# Designing a nanobody against an Apibacter DUF1508 protein

A loop glutamate, gripped by the starting nanobody's CDR2, was the most distinctive residue of the site on this DUF1508 domain-containing protein from Apibacter. Structures and binding effects alike were evaluated computationally, not measured.

Target: MTLTNNNKKFYFEIHKYKDNLFYFNLKDEEGNIYLESDLYVRKTSCQEELKSVIRNFKNEDRFRVIQTFDKKWIFLLRDESGEIIVESPSFETKEEAISLIKNLKNLSLKTPVVDNTKIKN

Starting nanobody: QLQLVESGGGLVQPGGSLRLSCEASGFDIDLFAIYWYRQAPGKQRELVAFIRTRGTPNYADSVKGRFTISRDNAKNTVYLQMNSLRPEDTAIYYCAKLPHGNIPLDFYWGKGTPVTVSS

Numbering ran sequentially along each chain, and residues not labelled as the target's belonged to the nanobody. Arg52, Thr53 and Arg54 met that glutamate, target Glu83, while CDR3 lay against target Tyr17, Leu39 and Glu87. Each variant was built on the baseline, the best design so far, and its mutations were kept only if the prediction improved.

## Variant 1

With Phe32 to Tyr and His100 to Phe, predicted recognition of the target improved over the starting design. His100 had rested on target Thr68 and Ile74. Phe100 instead settled against target Ile33, Leu35, Glu36 and Glu87 through Pro89, a partly hydrophobic surface that plausibly suited a nonpolar ring. The Gly101 backbone gained a hydrogen bond to target Glu36, while position 32 stayed peripheral. Neither mutation was tested alone, and both entered the baseline.

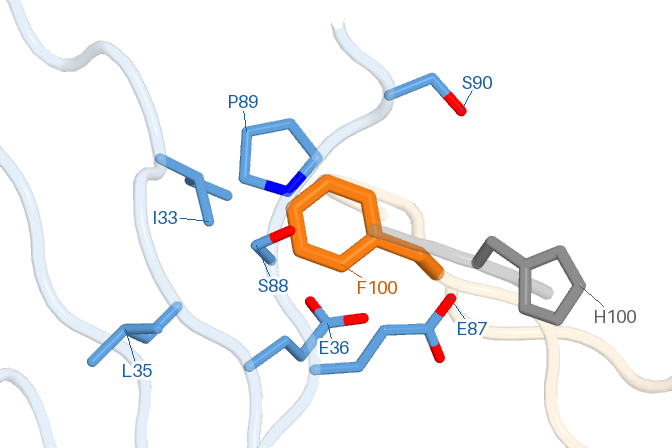
His100 to Phe beside target Ile33, Leu35 and Pro89, with the old side chain gray, the new one orange and target residues blue. In every panel, a dashed line is a polar contact in that particular model; a bond that most other predictions lack is treated as absent in the text.

## Variant 2

For Phe100 to Pro with Leu105 to Ser, the computed verdict was strongly detrimental. No reliable binding arrangement emerged. The variant gave up both the ring against target Leu35 and the leucine against target Tyr17 and Tyr23, probably removing too much nonpolar surface.

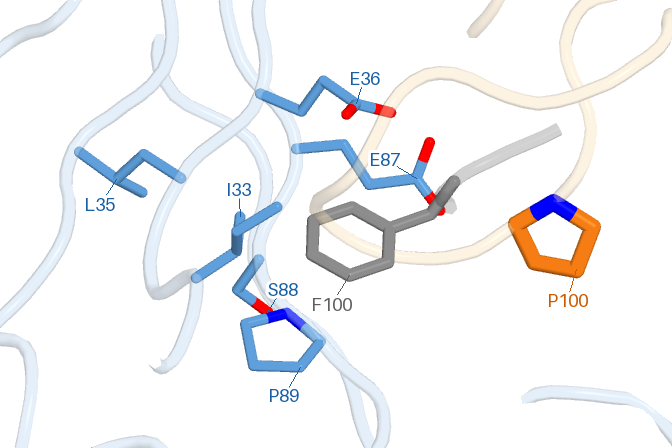
Phe100 to Pro, overlaid on the baseline pose near target Ile33, Leu35 and Pro89.

## Variant 3

Tyr32 to Phe with Arg54 to Gln was expected to weaken the complex. Gln54 hydrogen-bonded to the target backbone at Gly82 instead of Ser81, and position 32 remained marginal. Gln1 lost target Phe69, and Leu31 lost target Arg64. Removing a positive charge beside target Glu83 may have hurt, though the missing tyrosine hydroxyl could also have mattered.

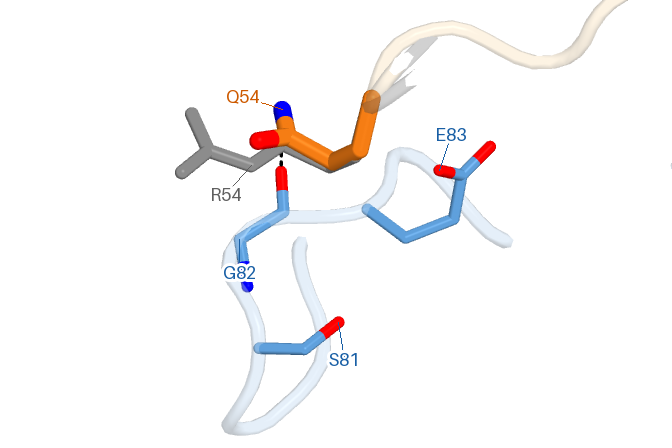
Arg54 to Gln beside target Ser81, Gly82 and Glu83.

## Variant 4

Arg54 to Gly, Asp106 to Glu and Phe107 to Leu were together predicted to reduce affinity sharply. The nanobody could not be placed with confidence. Glycine had no side chain to reach target Ser81, and leucine may have covered target Tyr17 less well than an aromatic ring. Asp106 had only grazed that tyrosine.

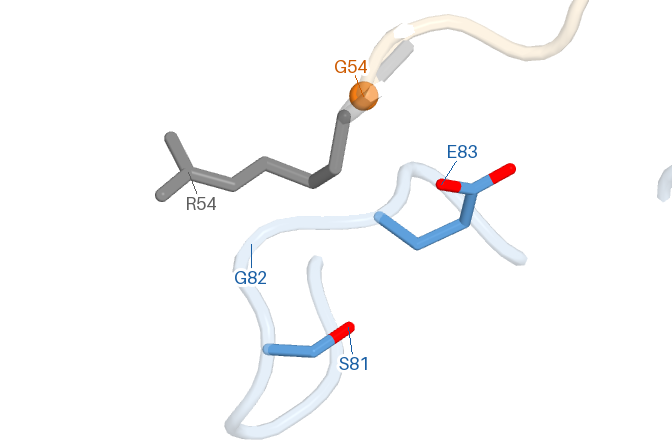
Arg54 to Gly beside target Ser81, Gly82 and Glu83.

## Variant 5

Judged against the baseline, Gly26 to Phe with Thr53 to Ile gave a much looser modelled hold. The binding geometry was uncertain. Thr53 had hydrogen-bonded to target Glu83 and the backbone of target Ile84, which an isoleucine side chain could not do. Added bulk at position 26, near target Phe69, may also have interfered.

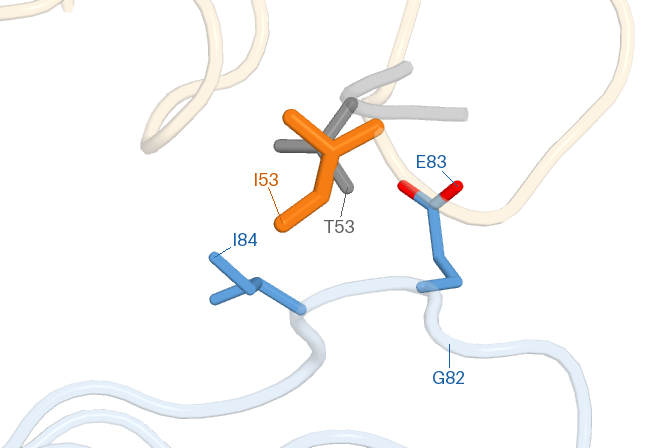
Thr53 to Ile, overlaid on the baseline pose near target Glu83 and Ile84.

## Variant 6

With Asn58 to Met and Gly101 to Asn, predicted recognition was far poorer than in the baseline. No dependable pose was found. Asn58 had leaned on target Val41, and the Gly101 backbone had bonded to target Glu36. Either larger side chain might have crowded its site.

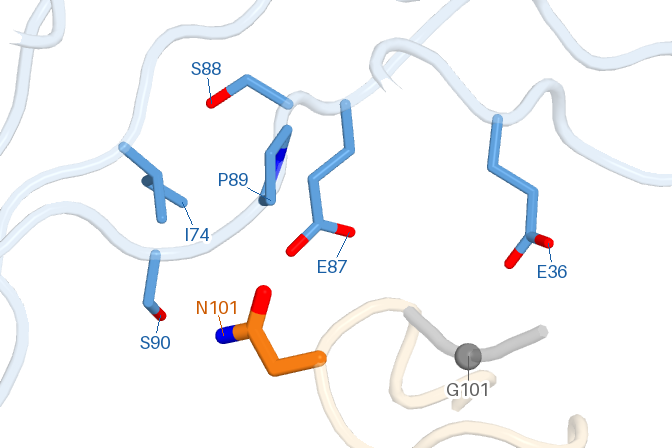
Gly101 to Asn, overlaid on the baseline pose near target Glu36 and Glu87.

## Variant 7

For Arg54 to Gly, Leu98 to Asn and Phe107 to Leu, the computed verdict was severely detrimental. The complex was left ill-defined. Besides repeating two mutations from variant 4, this put a polar amide where Leu98 had met target Leu39, probably a poor chemical match.

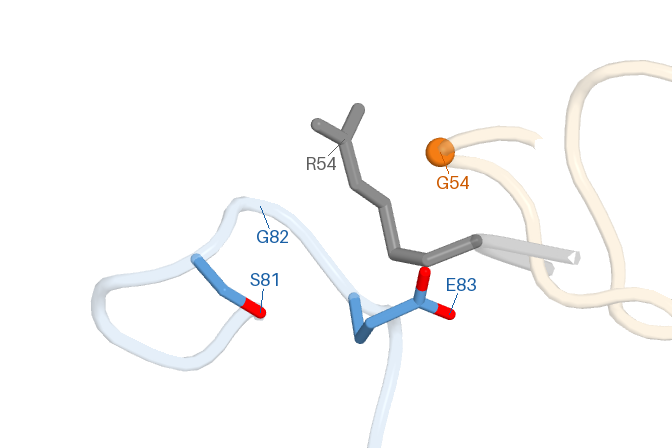
Arg54 to Gly with target Ser81 through Glu83.

## Variant 8

Arg54 to His with Leu105 to Ser was expected to weaken the complex greatly. His54 stayed against target Gly82 and Glu83 but lost the bond to target Ser81. Ser105 gave up packing against target Tyr17, Tyr23 and Glu36, and Gln1 left target Phe69. Both mutated residues kept their own backbone hydrogen bonds, suggesting that the loss lay in side-chain contacts.

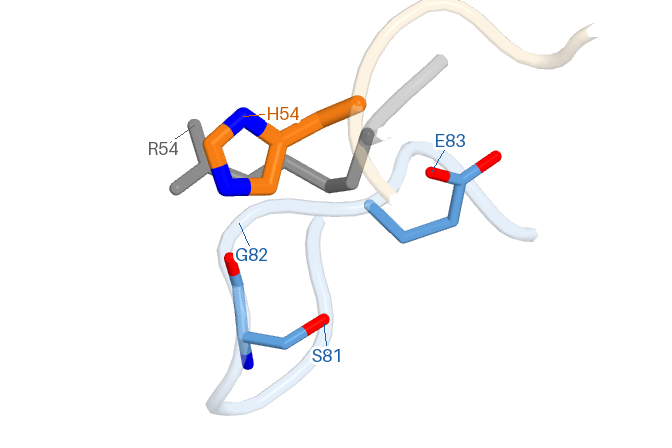
Arg54 to His beside target Ser81, Gly82 and Glu83.

## Variant 9

Arg52 to Leu, Asn58 to Glu and Leu98 to Val were predicted to cut affinity far below the baseline's. The new contacts could not be established. Leucine could not replace the Arg52 hydrogen bond to the backbone of target Leu39, and valine shortened a side chain touching that same residue. Glutamate's charge may also have been unwelcome at this acidic site.

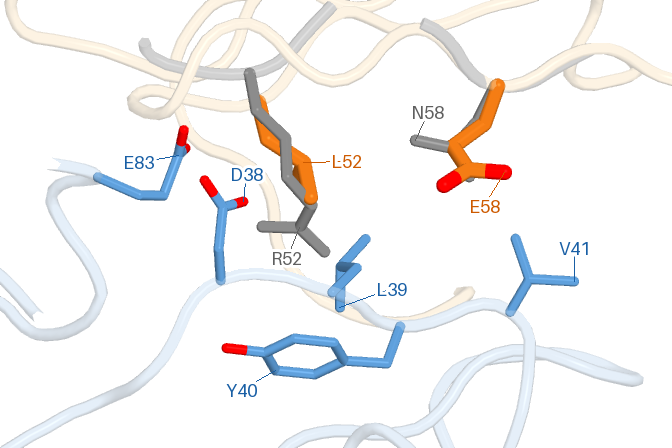
Arg52 to Leu and Asn58 to Glu, overlaid on the baseline pose near target Asp38 through Val41.

## Variant 10

With Phe100 to Ser and Leu105 to Ile, the modelled hold was much looser than the baseline's. Ser100 left the patch around target Leu35 and only brushed target Thr68, Ile74, Glu87 and Ser90. Gly101 lost its bond to target Glu36, and Asn58 lost target Val41. Ile105 still met target Tyr17 and Tyr23, so the missing ring seemed the likelier cause, though it was not isolated.

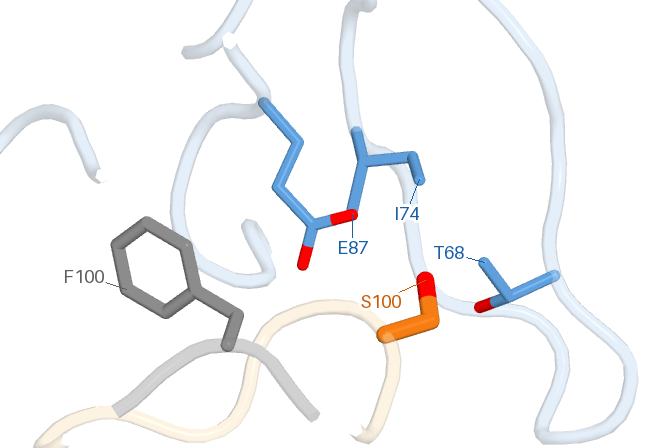
Phe100 to Ser near target Thr68, Ile74 and Glu87, with the baseline overlaid on the new pose.

## Variant 11

With Leu31 to Met and Tyr35 to Val, predicted recognition was much poorer. No trustworthy complex resulted. Leu31 had nestled against target Arg64, Leu76 and Ile84, where flexible methionine may have fitted less well. Valine lacked the reach and hydroxyl with which Tyr35 had covered target Leu39 and bonded to target Asp38.

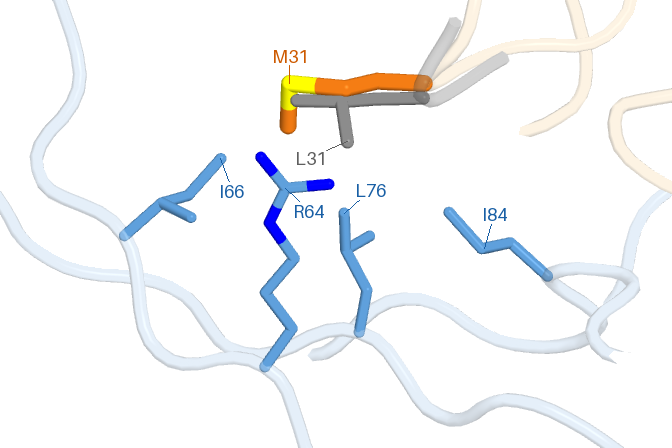
Leu31 to Met, overlaid on the baseline pose near target Arg64, Leu76 and Ile84.

## Variant 12

For Tyr35 to Asn, Arg52 to Thr and Phe100 to Tyr, the computed verdict was heavily detrimental. The nanobody's placement was unclear. The shorter residues at 35 and 52 probably could not reach target Asp38 and Leu39, while Tyr100 may have brought a hydroxyl into partly nonpolar surroundings.

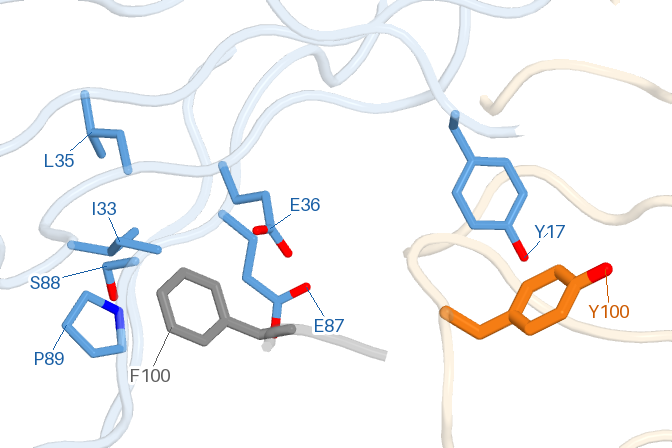
Phe100 to Tyr, overlaid on the baseline pose near target Ile33, Leu35 and Pro89.

## Variant 13

Ala33 to His with Arg52 to Trp was expected to weaken the complex severely. No convincing pose emerged. Ala33 had skimmed target Asp38, and Arg52 had lain against target Tyr40 and Glu83. Two bulky rings may have overfilled this region, which also lost arginine's charge.

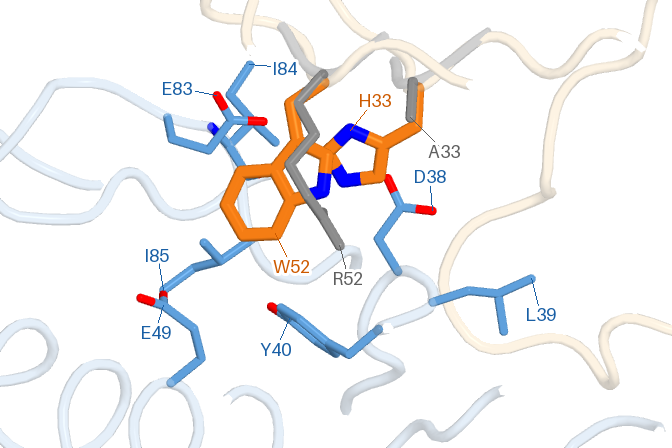
Arg52 to Trp and Ala33 to His, overlaid on the baseline pose near target Asp38, Tyr40 and Glu83.

## Variant 14

Arg52 to Lys, Asn58 to Arg and Phe107 to Leu were predicted to reduce affinity steeply. The arrangement was again uncertain, so extra positive charge was apparently not enough. Lysine may have missed the Arg52 bond to target Leu39, and the other mutations may have disturbed packing at target Val41 and Tyr17.

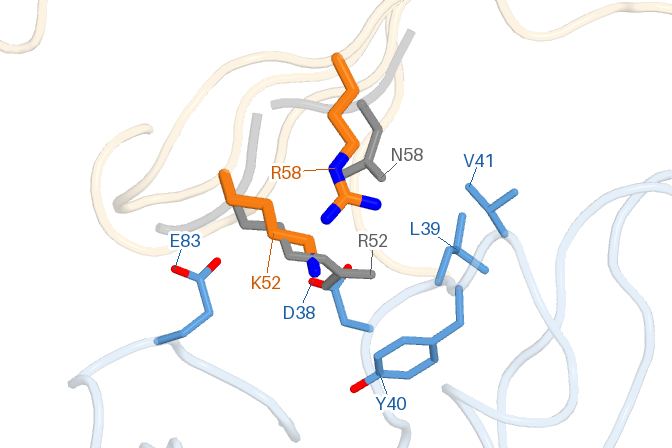
Arg52 to Lys and Asn58 to Arg beside target Asp38 through Val41 and Glu83.

## Variant 15

Judged against the baseline, Gly101 to Ser, Asn102 to Pro and Pro104 to Gly gave a firmer modelled hold. Ser101 kept the backbone bond to target Glu36, while Pro102 and Gly104 only brushed target Ile33. The Phe100 backbone gained a hydrogen bond to target Glu87, and Gln1 lost target Phe69. These contacts explained little, although moving the proline and glycine may have favored the bound loop shape. All three mutations were carried forward.

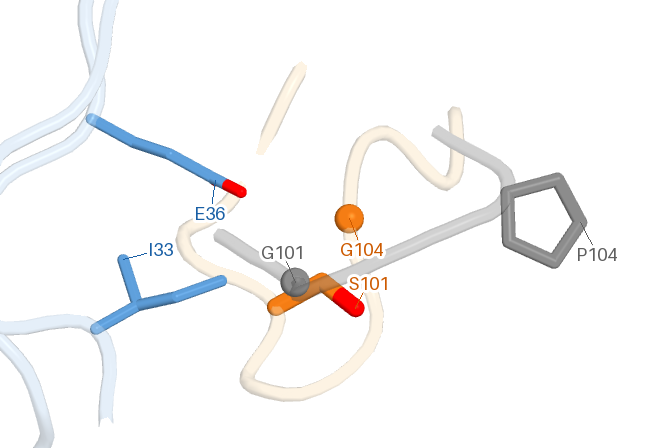
Gly101 to Ser and Pro104 to Gly beside target Ile33 and Glu36.

## Variant 16

With Ala33 to Thr and Pro99 to Leu, predicted recognition improved over the updated baseline. Where alanine had hardly reached target Asp38, Thr33 pressed against it and formed a hydrogen bond. That aspartate also gained a salt bridge from Arg52 and packing from Leu98. Leu99 stayed peripheral, and Phe100 lost its backbone bond to target Glu87. A small hydroxyl side chain plausibly suited the carboxylate, though removing proline may also have helped. Both mutations joined the baseline.

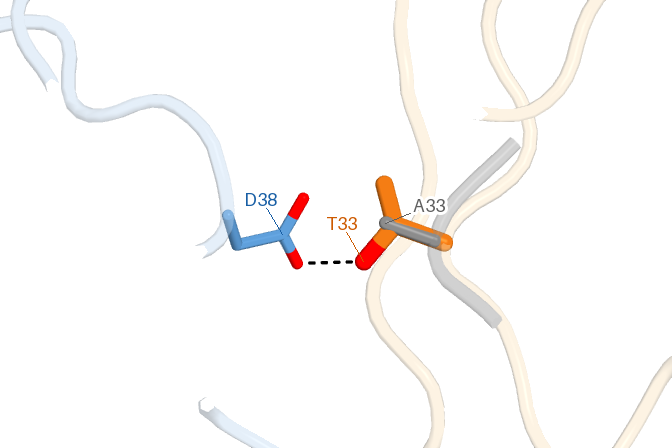
Ala33 to Thr beside target Asp38.

## Variant 17

For Arg52 to Ile with Phe100 to Thr, the computed verdict was strongly detrimental. No pose could be trusted. Isoleucine could not form the salt bridge to target Asp38, and threonine was probably too small to span target Ile33, Leu35 and Pro89.

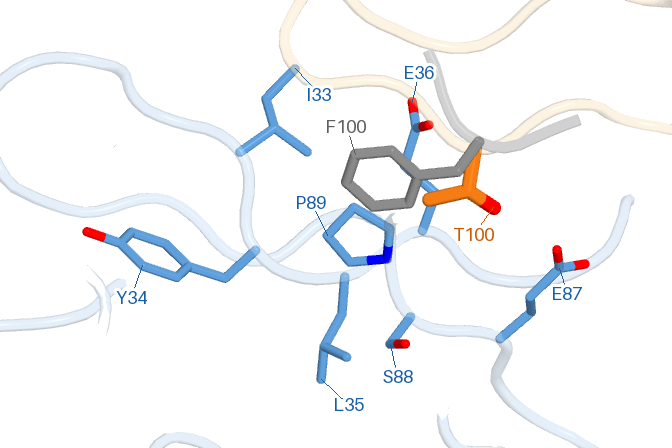
Phe100 to Thr beside target Ile33 through Glu36 and Glu87 through Pro89.

## Variant 18

Thr53 to Trp with Gly104 to Tyr was expected to weaken the complex greatly. Trp53 spread over target Arg78 and Gly82 through Ile84 but lost threonine's hydrogen bond to the backbone of target Ile84. Tyr104 found no lasting contact where glycine had skimmed target Ile33 and Glu36. The extra packing apparently did not offset the lost bond or a less flexible CDR3.

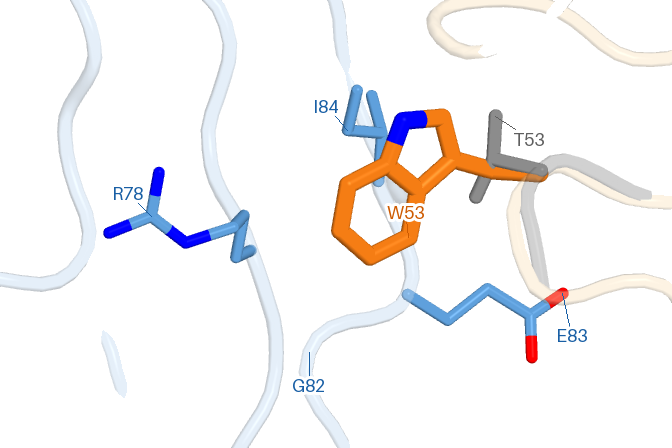
Thr53 to Trp beside target Arg78, Gly82, Glu83 and Ile84.

## The final design and what the target favored

Variant 16 was the best design, with a confidently modelled interface and far better predicted binding than the start. It carried Phe32 to Tyr, Ala33 to Thr, Pro99 to Leu, His100 to Phe, Gly101 to Ser, Asn102 to Pro and Pro104 to Gly.

Final nanobody: QLQLVESGGGLVQPGGSLRLSCEASGFDIDLYTIYWYRQAPGKQRELVAFIRTRGTPNYADSVKGRFTISRDNAKNTVYLQMNSLRPEDTAIYYCAKLLFSPIGLDFYWGKGTPVTVSS

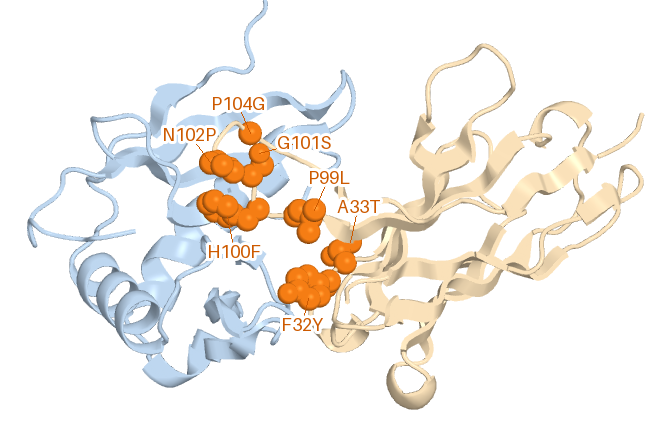
The final complex, with the target pale blue, the nanobody pale orange and side chains differing from the start as orange spheres.

Because mutations always came in groups, individual preferences remained inferences. The predictions favored hydrogen-bond donors around target Asp38 and the adjoining backbone: Thr33, Tyr35 and positively charged Arg52. Thr53 and Arg54 served similarly along the target backbone around Glu83. Nonpolar side chains completed the interface, with Phe100 on target Ile33, Leu35 and Pro89, Leu31 on target Leu76 and Ile84, and Leu98, Leu105 and Phe107 across target Leu39, Tyr17 and Tyr23.

The predictions disfavored combinations that replaced either arginine, shrank those nonpolar side chains or made them polar, or put large rings at positions 33 or 53. They left most room for change at lightly contacting positions, particularly in CDR3 around a retained Phe100.